# Fitting a minibinder to the helices and tail of a baseplate protein

The site on this baseplate protein posed a problem of mixed chemistry. Its helices presented nonpolar side chains among amides and charged groups, so a binder had to cover hydrophobic surface without leaving buried polar atoms unpartnered. Nothing was assayed: all structures and effects on binding were computed predictions.

Target sequence: MSDLEIKIKNDNGELVVKECKSLTVRDYRNYLIMQDELAKGDDPEHVKLDKQLTFMASLFEGLTVDMLYDKYNMYELNNALANLYVKLIGGEPEDPKETT

Starting minibinder, 87 residues: SNRPVEELTREEKREHIEEAVEEFVREFGGQNEKLGKFPAEEAAKSEENIREAYQFFGQYLLNNPPRSPREAVLLARVINRLSAYLQ

Here is the predicted structure of the unmutated complex.
């Protein structure tokens, strides 16, 4: 797994970098458990969001769910989640010829 | 202004959005009824349609975290291209 970083504002309005820990098979197992819980379809939308943000925050040292809720807009959040899931399940970005 | 350069960039972004959305719906539309019914050919035809596509795929991600590497890459491509156009 390659390094994954996010940039997010702290309470002082300063942009800080949070680094994803080395992702493990246990992290992938926890992802599969979360997927199964979400697939049941019983949770309200905000609980589904809580679960995904809790999972994300658990992978970055010093990142909290409150930071994600209070300091990101939806574009930043959706991009960060989508990119995290690519790194977690072993997807590879397309080669450079395909990025334009 | 460099009008031809700016229009080509916007049109290229719309073409890239259409390509990504059509590919994702084609490959994964059978797994989810709402996704299979999504009007992929219309997604990039207007700014309003792009906003609607972004809302749909953001909601889709929330409810359907990807299950395979291919799905993860293609979904991220859709979301990143939509976000880049709208941000």
């Amino acid at each position: 797994m390659s390094d994954l970083e996010i940039k997010i504002k702290n309470d002082n309005g300063e942009l800080v970098v949070k680094e994803c820990k080395s992702l493990t098979v246990r992290d992938y197992r926890n992802y599969l458990i979360m997927q199964d819980e979400l697939a049941k379809g019983d949770d309200p939308e905000h609980v589904k969001l809580d679960k995904q943000l809790t999972f994300m925050a658990s992978l970055f040292e010093g990142l909290t769910v409150d930071m994600l809720y209070d300091k990101y807009n939806m574009y930043e959040l959706n991009n960060a989640l989508a990119n995290l899931y690519v790194k977690l399940i072993g997807g590879e970005p397309e080669d450079p010829k395909e990025t334009t | 202004s460099n009008r031809p350069v700016e229009e080509l960039t916007r049109e290229e972004k719309r073409e890239h959005i259409e390509e990504a959305v059509e590919e994702f719906v084609r490959e994964f539309g059978g797994q989810n009824e709402k996704l299979g019914k999504f009007p992929a050919e219309e997604a990039a035809k207007s700014e309003e349609n792009i906003r609607e596509a972004y809302q749909f795929f953001g909601q889709y991600l929330l409810n359907n975290p990807p299950r395979s590497p291919r799905e993860a890459v293609l979904l991220a491509r859709v979301i990143n291209r939509l976000s880049a156009y709208l941000q």

Each round mutated the template, the best binder so far, which was replaced only when a variant surpassed it.

## Helices 3 and 4 and their connecting loop

Round 1 changed Leu61 to Met in helix 3, where leucine lay against target Ala82 and Tyr85. The computed verdict was that the mutation was inconsequential. Methionine also reached target Asn78 and Leu81, but this wider reach brought no evident benefit.

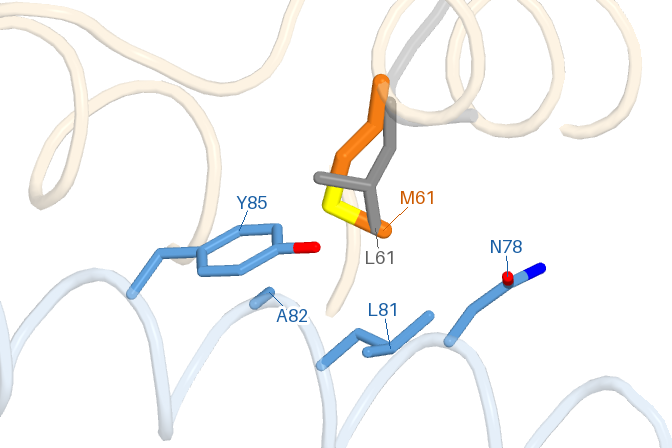
Leu61 (gray) to Met (orange), with target Asn78, Leu81, Ala82 and Tyr85 in blue. The close-ups each come from a single predicted structure, whose polar contacts are dashed; the discussion ignores those that don't recur across predictions.

Round 2 changed Val73 to His in helix 4, where valine touched target Gly91. Predicted affinity stayed level with the template. Histidine met target Val86, Gly90 and Pro93 and hydrogen-bonded to the Gly90 backbone, perhaps only repaying the cost of shedding water.

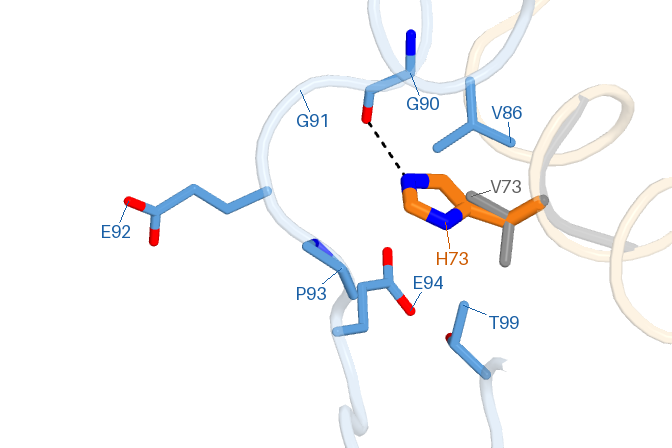
Val73 to His, near target Val86, Gly90, Gly91 and Pro93.

Round 3 combined Pro66 to Trp and Ser68 to Gln in the connecting loop. Proline rested on target Tyr85 and Ile89, its backbone hydrogen-bonded to Tyr31 and Gln35; serine grazed Ile89. The pair appeared to leave predicted affinity far lower. The binder shifted, and neither new residue made much contact. Proline's rigidity may have organized the loop, although neither mutation was tested alone.

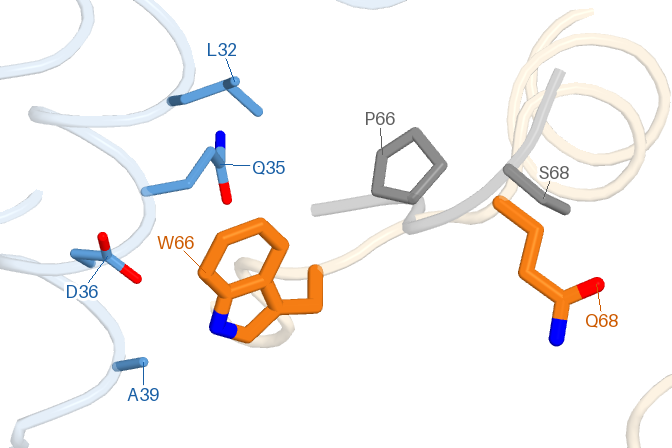
Pro66 to Trp and Ser68 to Gln, near target Leu32 and Gln35.

Round 4 changed Pro69 to Leu and Asn80 to Thr in helix 4. Proline skimmed target Ile89, Gly90 and Gly91, while asparagine hydrogen-bonded to target Asn83. The pair was favorable for modelled binding and entered the template. Leucine settled against target Ile89 and Gly91, threonine gave up the hydrogen bond, and the backbone of binder Ser1 and Arg3 bonded to target Thr99. The new contacts plausibly outweighed those lost, but the credit could not be divided.

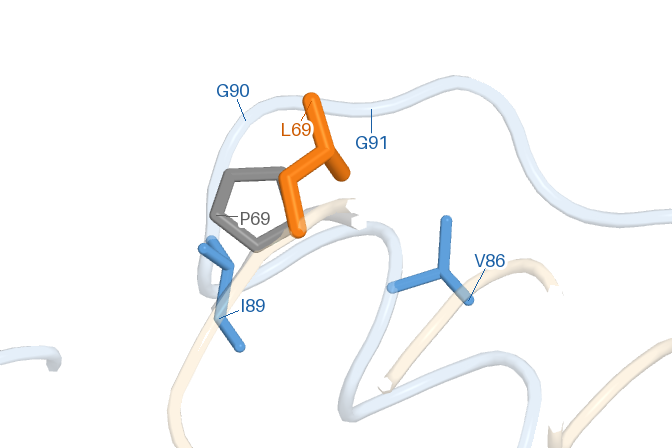
Pro69 to Leu, near target Ile89, Gly90 and Gly91.

Round 5 changed Arg67 to Gln in the loop and Ile79 to Asn in helix 4. Arginine leaned on target Gln35, and isoleucine on target Asn78 and Ala82. Predicted engagement was greatly reduced relative to the template. Both replacements made only glancing contact, suggesting that lost packing at one or both sites was responsible.

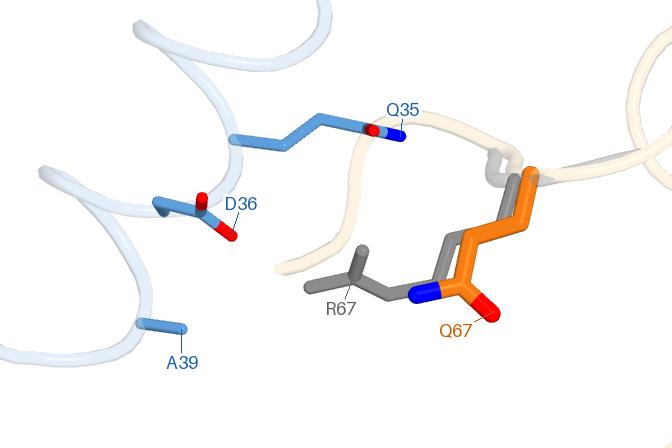
Arg67 to Gln, near target Gln35, Asp36 and Ala39.

## The target's tail and the Glu45 edge

Round 6 paired Leu8 to Ala, near the binder's N-terminus, with Gln59 to Tyr in helix 3. Leucine touched target Thr99, and glutamine hydrogen-bonded to target Glu45. The computed verdict was strongly detrimental. Tyrosine still bonded to Glu45, but alanine had no stable partner and the binder's backbone bonds to Thr99 disappeared. Release of the target's tail was one possible cause.

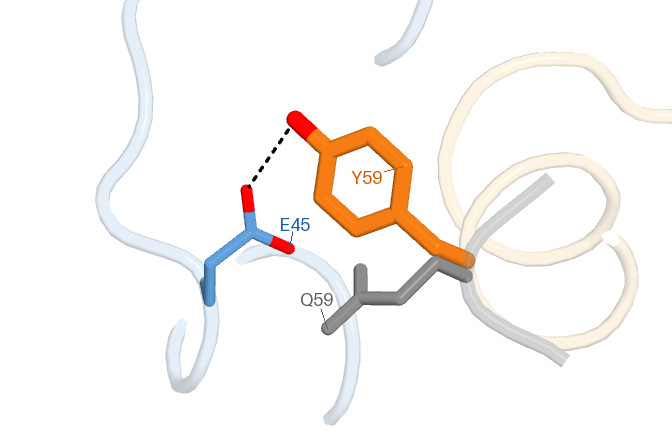
Gln59 to Tyr, beside target Glu45.

Round 7 changed Val73 to Leu and Arg81 to Asn in helix 4. Valine now touched target Val86, and arginine hydrogen-bonded to target Thr100. For this variant, expected affinity held level. Leucine kept the Val86 contact, whereas asparagine disengaged. The backbone bonds to target Thr99 vanished here too, so their loss alone probably did not explain round 6.

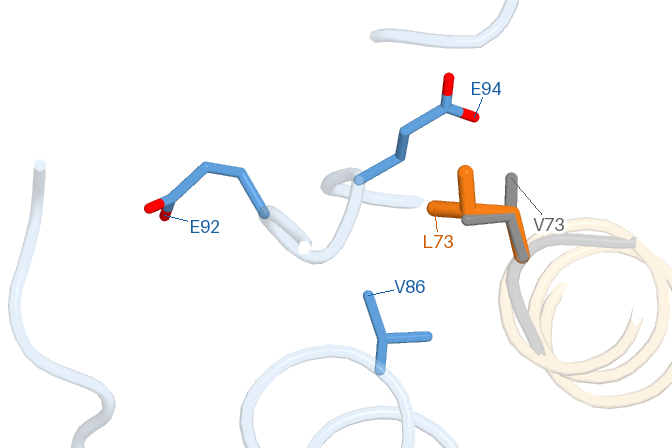
Val73 to Leu, near target Val86, Glu92 and Glu94.

Round 8 changed Val5 to Gln and Leu69 to Val. Binder Val5 lay along target Lys97 and Glu98, bonding backbone to backbone with Lys97; leucine touched target Ile89 and Gly91. The mutations seemed to leave predicted affinity lower. Glutamine made no lasting contact and the shorter Val69 reached only Ile89, so either loss could have mattered.

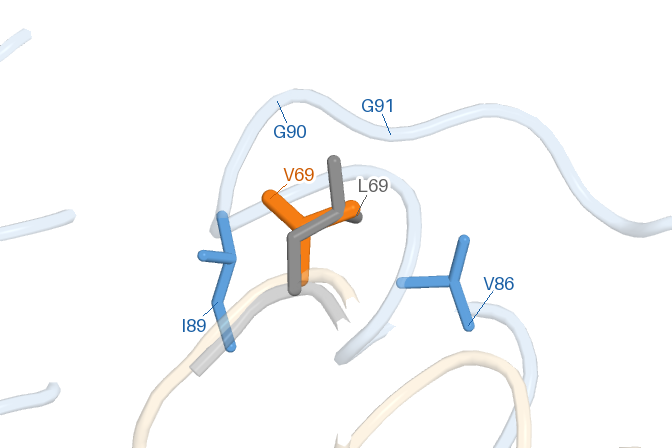
Leu69 to Val, near target Ile89, Gly90 and Gly91.

Round 9 changed Gln59 to Arg, replacing the amide bonded to target Glu45. The mutation was favorable for predicted binding and was carried forward. Arginine formed a salt bridge with Glu45, and binder Asn63 gained a hydrogen bond to the same residue. A positive charge probably suited this carboxylate better than a neutral donor did.

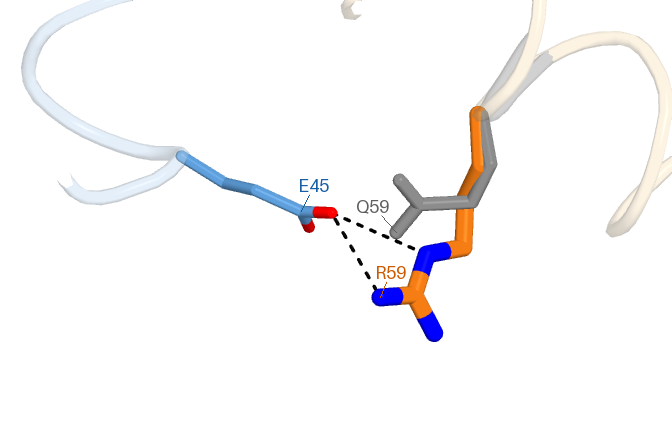
Gln59 to Arg, beside target Glu45.

Round 10 changed Gly58 to Ala in helix 3 and Thr80 to Phe. Glycine brushed target Asn78, while threonine now rested on target Asn79 and Pro96. Modelled engagement improved, and both mutations joined the template. Phenylalanine kept those partners and added target Asn83 and Glu94, spanning helix and tail. Its broad ring was the likelier contributor, though alanine, still scarcely in contact, may have steadied its own helix.

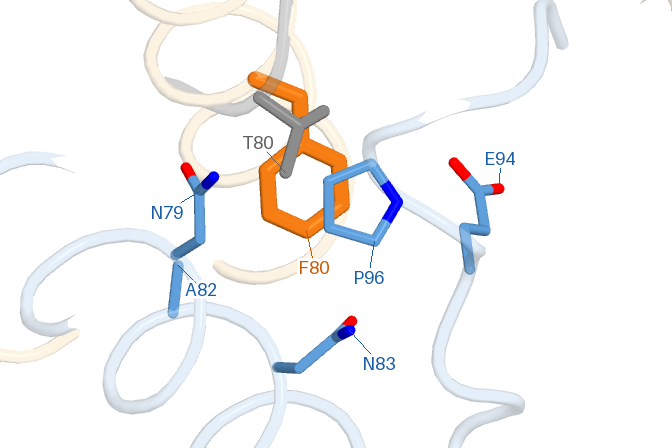
Thr80 to Phe, among target Asn79, Asn83, Glu94 and Pro96.

Round 11 changed Val5 to Ile and Leu61 to Gln. Valine ran along target Lys97 through Thr99, and leucine now touched target Asn78 and Tyr85. The prediction judged the pair inconsequential. Isoleucine preserved valine's contacts, while glutamine met target Ala82 and Tyr85 and bonded to the Asn78 backbone, possibly offsetting the burial of its amide.

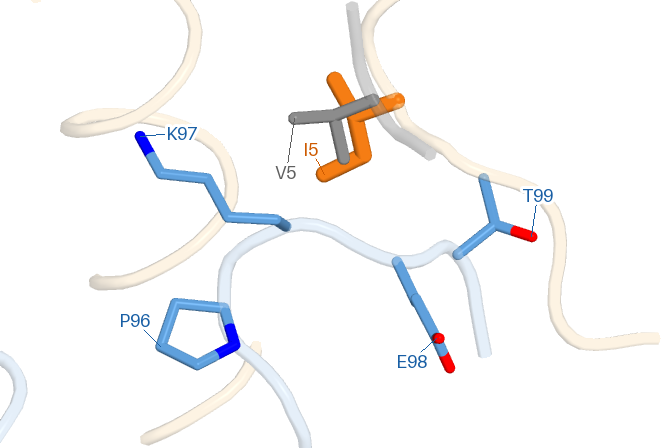
Val5 to Ile, along target Pro96 through Thr99.

## The target's helical face and its margins

Round 12 changed Arg67 to His, at the loop position leaning on target Gln35. Predicted affinity remained level with the template. Histidine kept that contact, which suggested that arginine's length and full charge were dispensable.

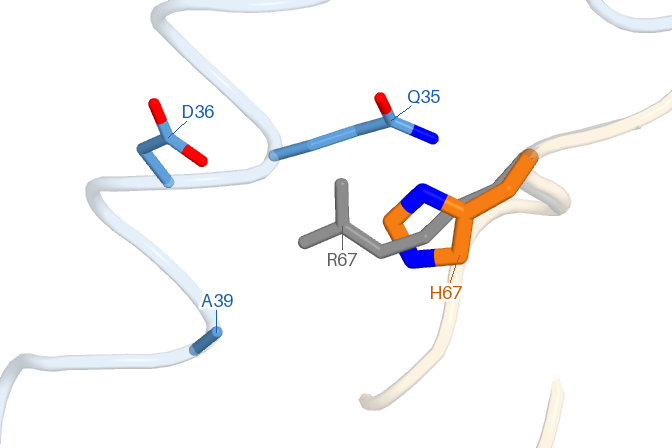
Arg67 to His, near target Gln35, Asp36 and Ala39.

Round 13 changed Arg59 to Gln and Leu69 to Phe. Arginine paired with target Glu45, and leucine touched target Gly91. Together the mutations appeared to lower computed affinity. Phenylalanine still met Gly91, but the salt bridge reverted to a hydrogen bond. Given round 9, losing the charge was the simplest explanation.

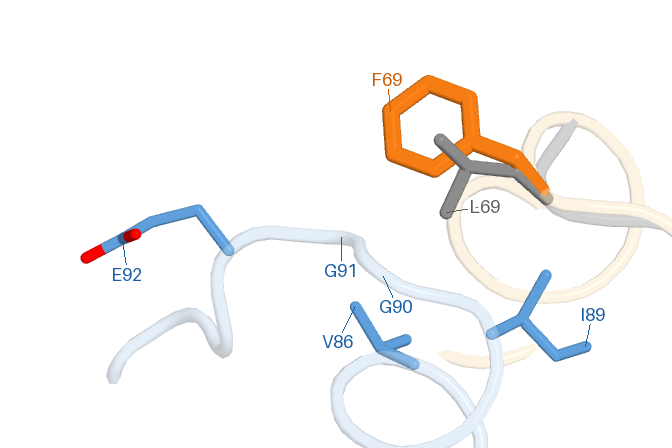
Leu69 to Phe, near target Ile89, Gly90 and Gly91.

Round 14 changed Asn63 to Gln in helix 3 and Phe80 to Gln. Asparagine bonded to target Glu45 and Lys48; phenylalanine covered target Asn79, Asn83, Glu94 and Pro96. The pair was unfavorable for predicted binding. Of these partners, Gln63 retained only Glu45 and Gln80 only Pro96, and backbone bonds to the tail were lost. Removing the ring may have loosened the tail, although position 63 could also have contributed.

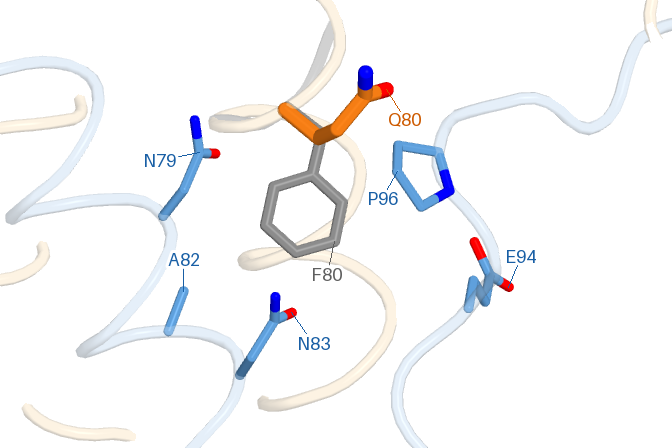
Phe80 to Gln, among target Asn79, Asn83, Glu94 and Pro96.

Round 15 changed Leu62 to Met in helix 3, where leucine nestled against target Glu45, Lys48 and Leu49. Modelled engagement was comparable to the template's. Methionine kept only the Glu45 contact and a backbone bond to target Gln52, while binder Leu61 regained target Ala82, perhaps in compensation.

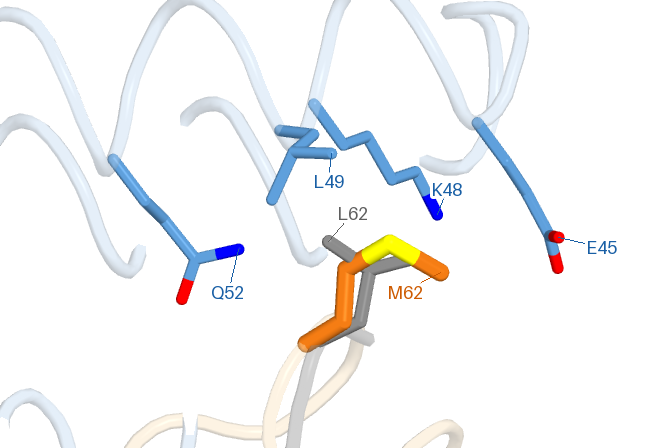
Leu62 to Met, near target Glu45, Lys48, Leu49 and Gln52.

Round 16 combined Leu61 to Gln and Pro66 to Ile. Both original residues touched target Tyr85; leucine also met Asn78, and proline's backbone bonded to Tyr31 and Gln35. The computed verdict was neutral. Glutamine bonded to the target backbone at Asn78 and Ala82. Isoleucine covered target Tyr85 and Ile89, with backbone bonds to Tyr28 and Tyr31, implying that proline was replaceable if similar contacts survived.

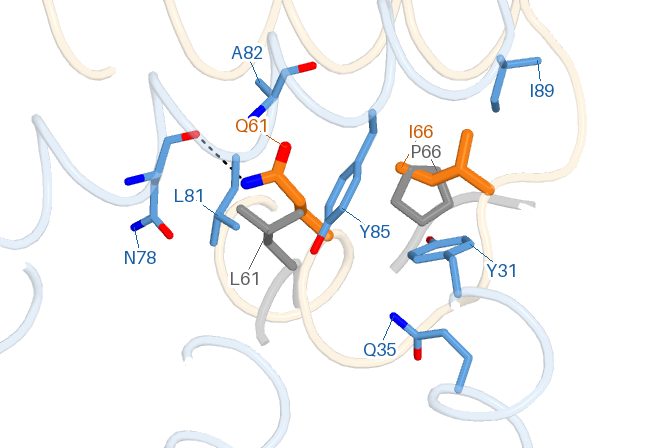
Leu61 to Gln and Pro66 to Ile, near target Tyr31, Asn78, Ala82 and Tyr85.

Round 17 changed Ala76 to Val and Ile79 to Arg in helix 4, where the original residues touched target Ala82 and Asn78, respectively. Predicted affinity fell steeply relative to the template. No reliable bound arrangement emerged, so crowding by the larger side chains remained a conjecture.

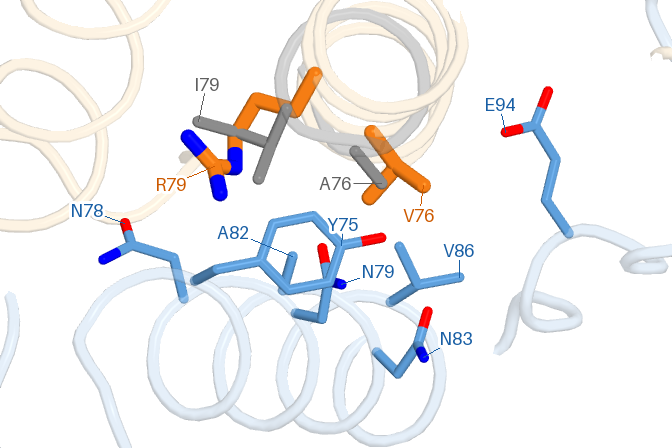
Ala76 to Val and Ile79 to Arg, with target Asn78, Asn79 and Ala82.

Round 18 changed Ile79 to His, again opposite target Asn78. This seemed to leave expected affinity where it was. Histidine maintained the contact, suggesting that packing mattered more here than strict hydrophobicity.

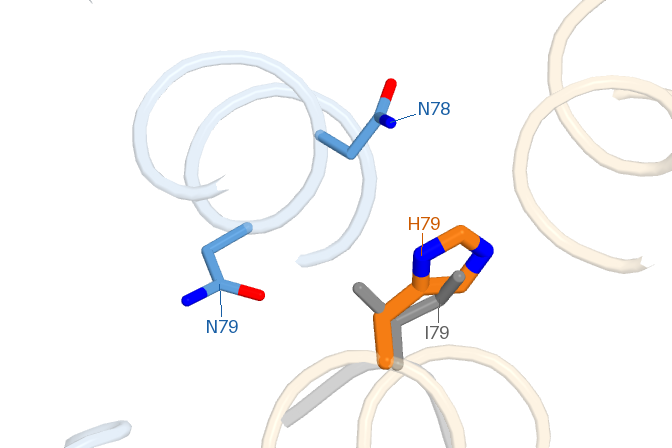
Ile79 to His, beside target Asn78 and Asn79.

## The whole interface

The best design was the template from round 10, predicted to bind far better than the start. It carried Gly58 to Ala, Gln59 to Arg, Pro69 to Leu and Asn80 to Phe, the last by way of threonine.

Final sequence: SNRPVEELTREEKREHIEEAVEEFVREFGGQNEKLGKFPAEEAAKSEENIREAYQFFARYLLNNPPRSLREAVLLARVIFRLSAYLQ

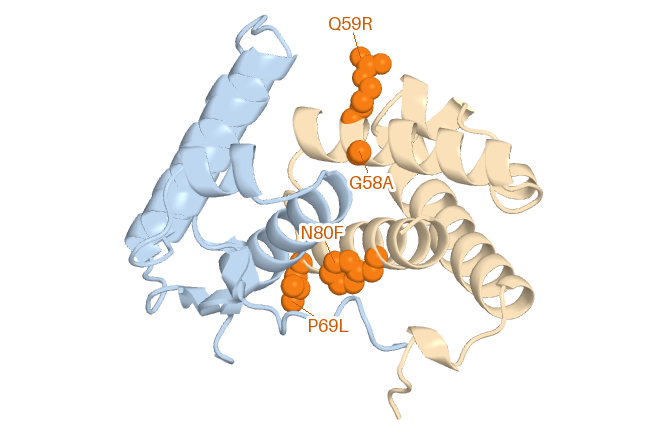
The final complex, with the target pale blue, the binder pale orange and side chains differing from the start as orange spheres.

The predictions most clearly favored a positive side chain, arginine, at binder position 59, facing target Glu45. On the evidence of paired mutations, they also favored phenylalanine at 80, between the target's helix and tail, and leucine at 69, beside target Gly91. Aliphatic residues at binder positions 5 and 8 appeared to suit the tail. Binder Tyr54, Pro65, Arg77 and Ser83 contacted the target in both starting and final designs but were never varied.

Binder positions 61, 62, 67, 73 and 79 accepted some substitutions without predicted gain, even where contacts were added. At 66, the predictions favored proline or isoleucine resting on target Tyr85. They disfavored variants with tryptophan at 66, alanine at 8 with tyrosine at 59, weakened packing at 67 and 79, or valine at 76 with arginine at 79, although each of these warnings rested on two mutations made together.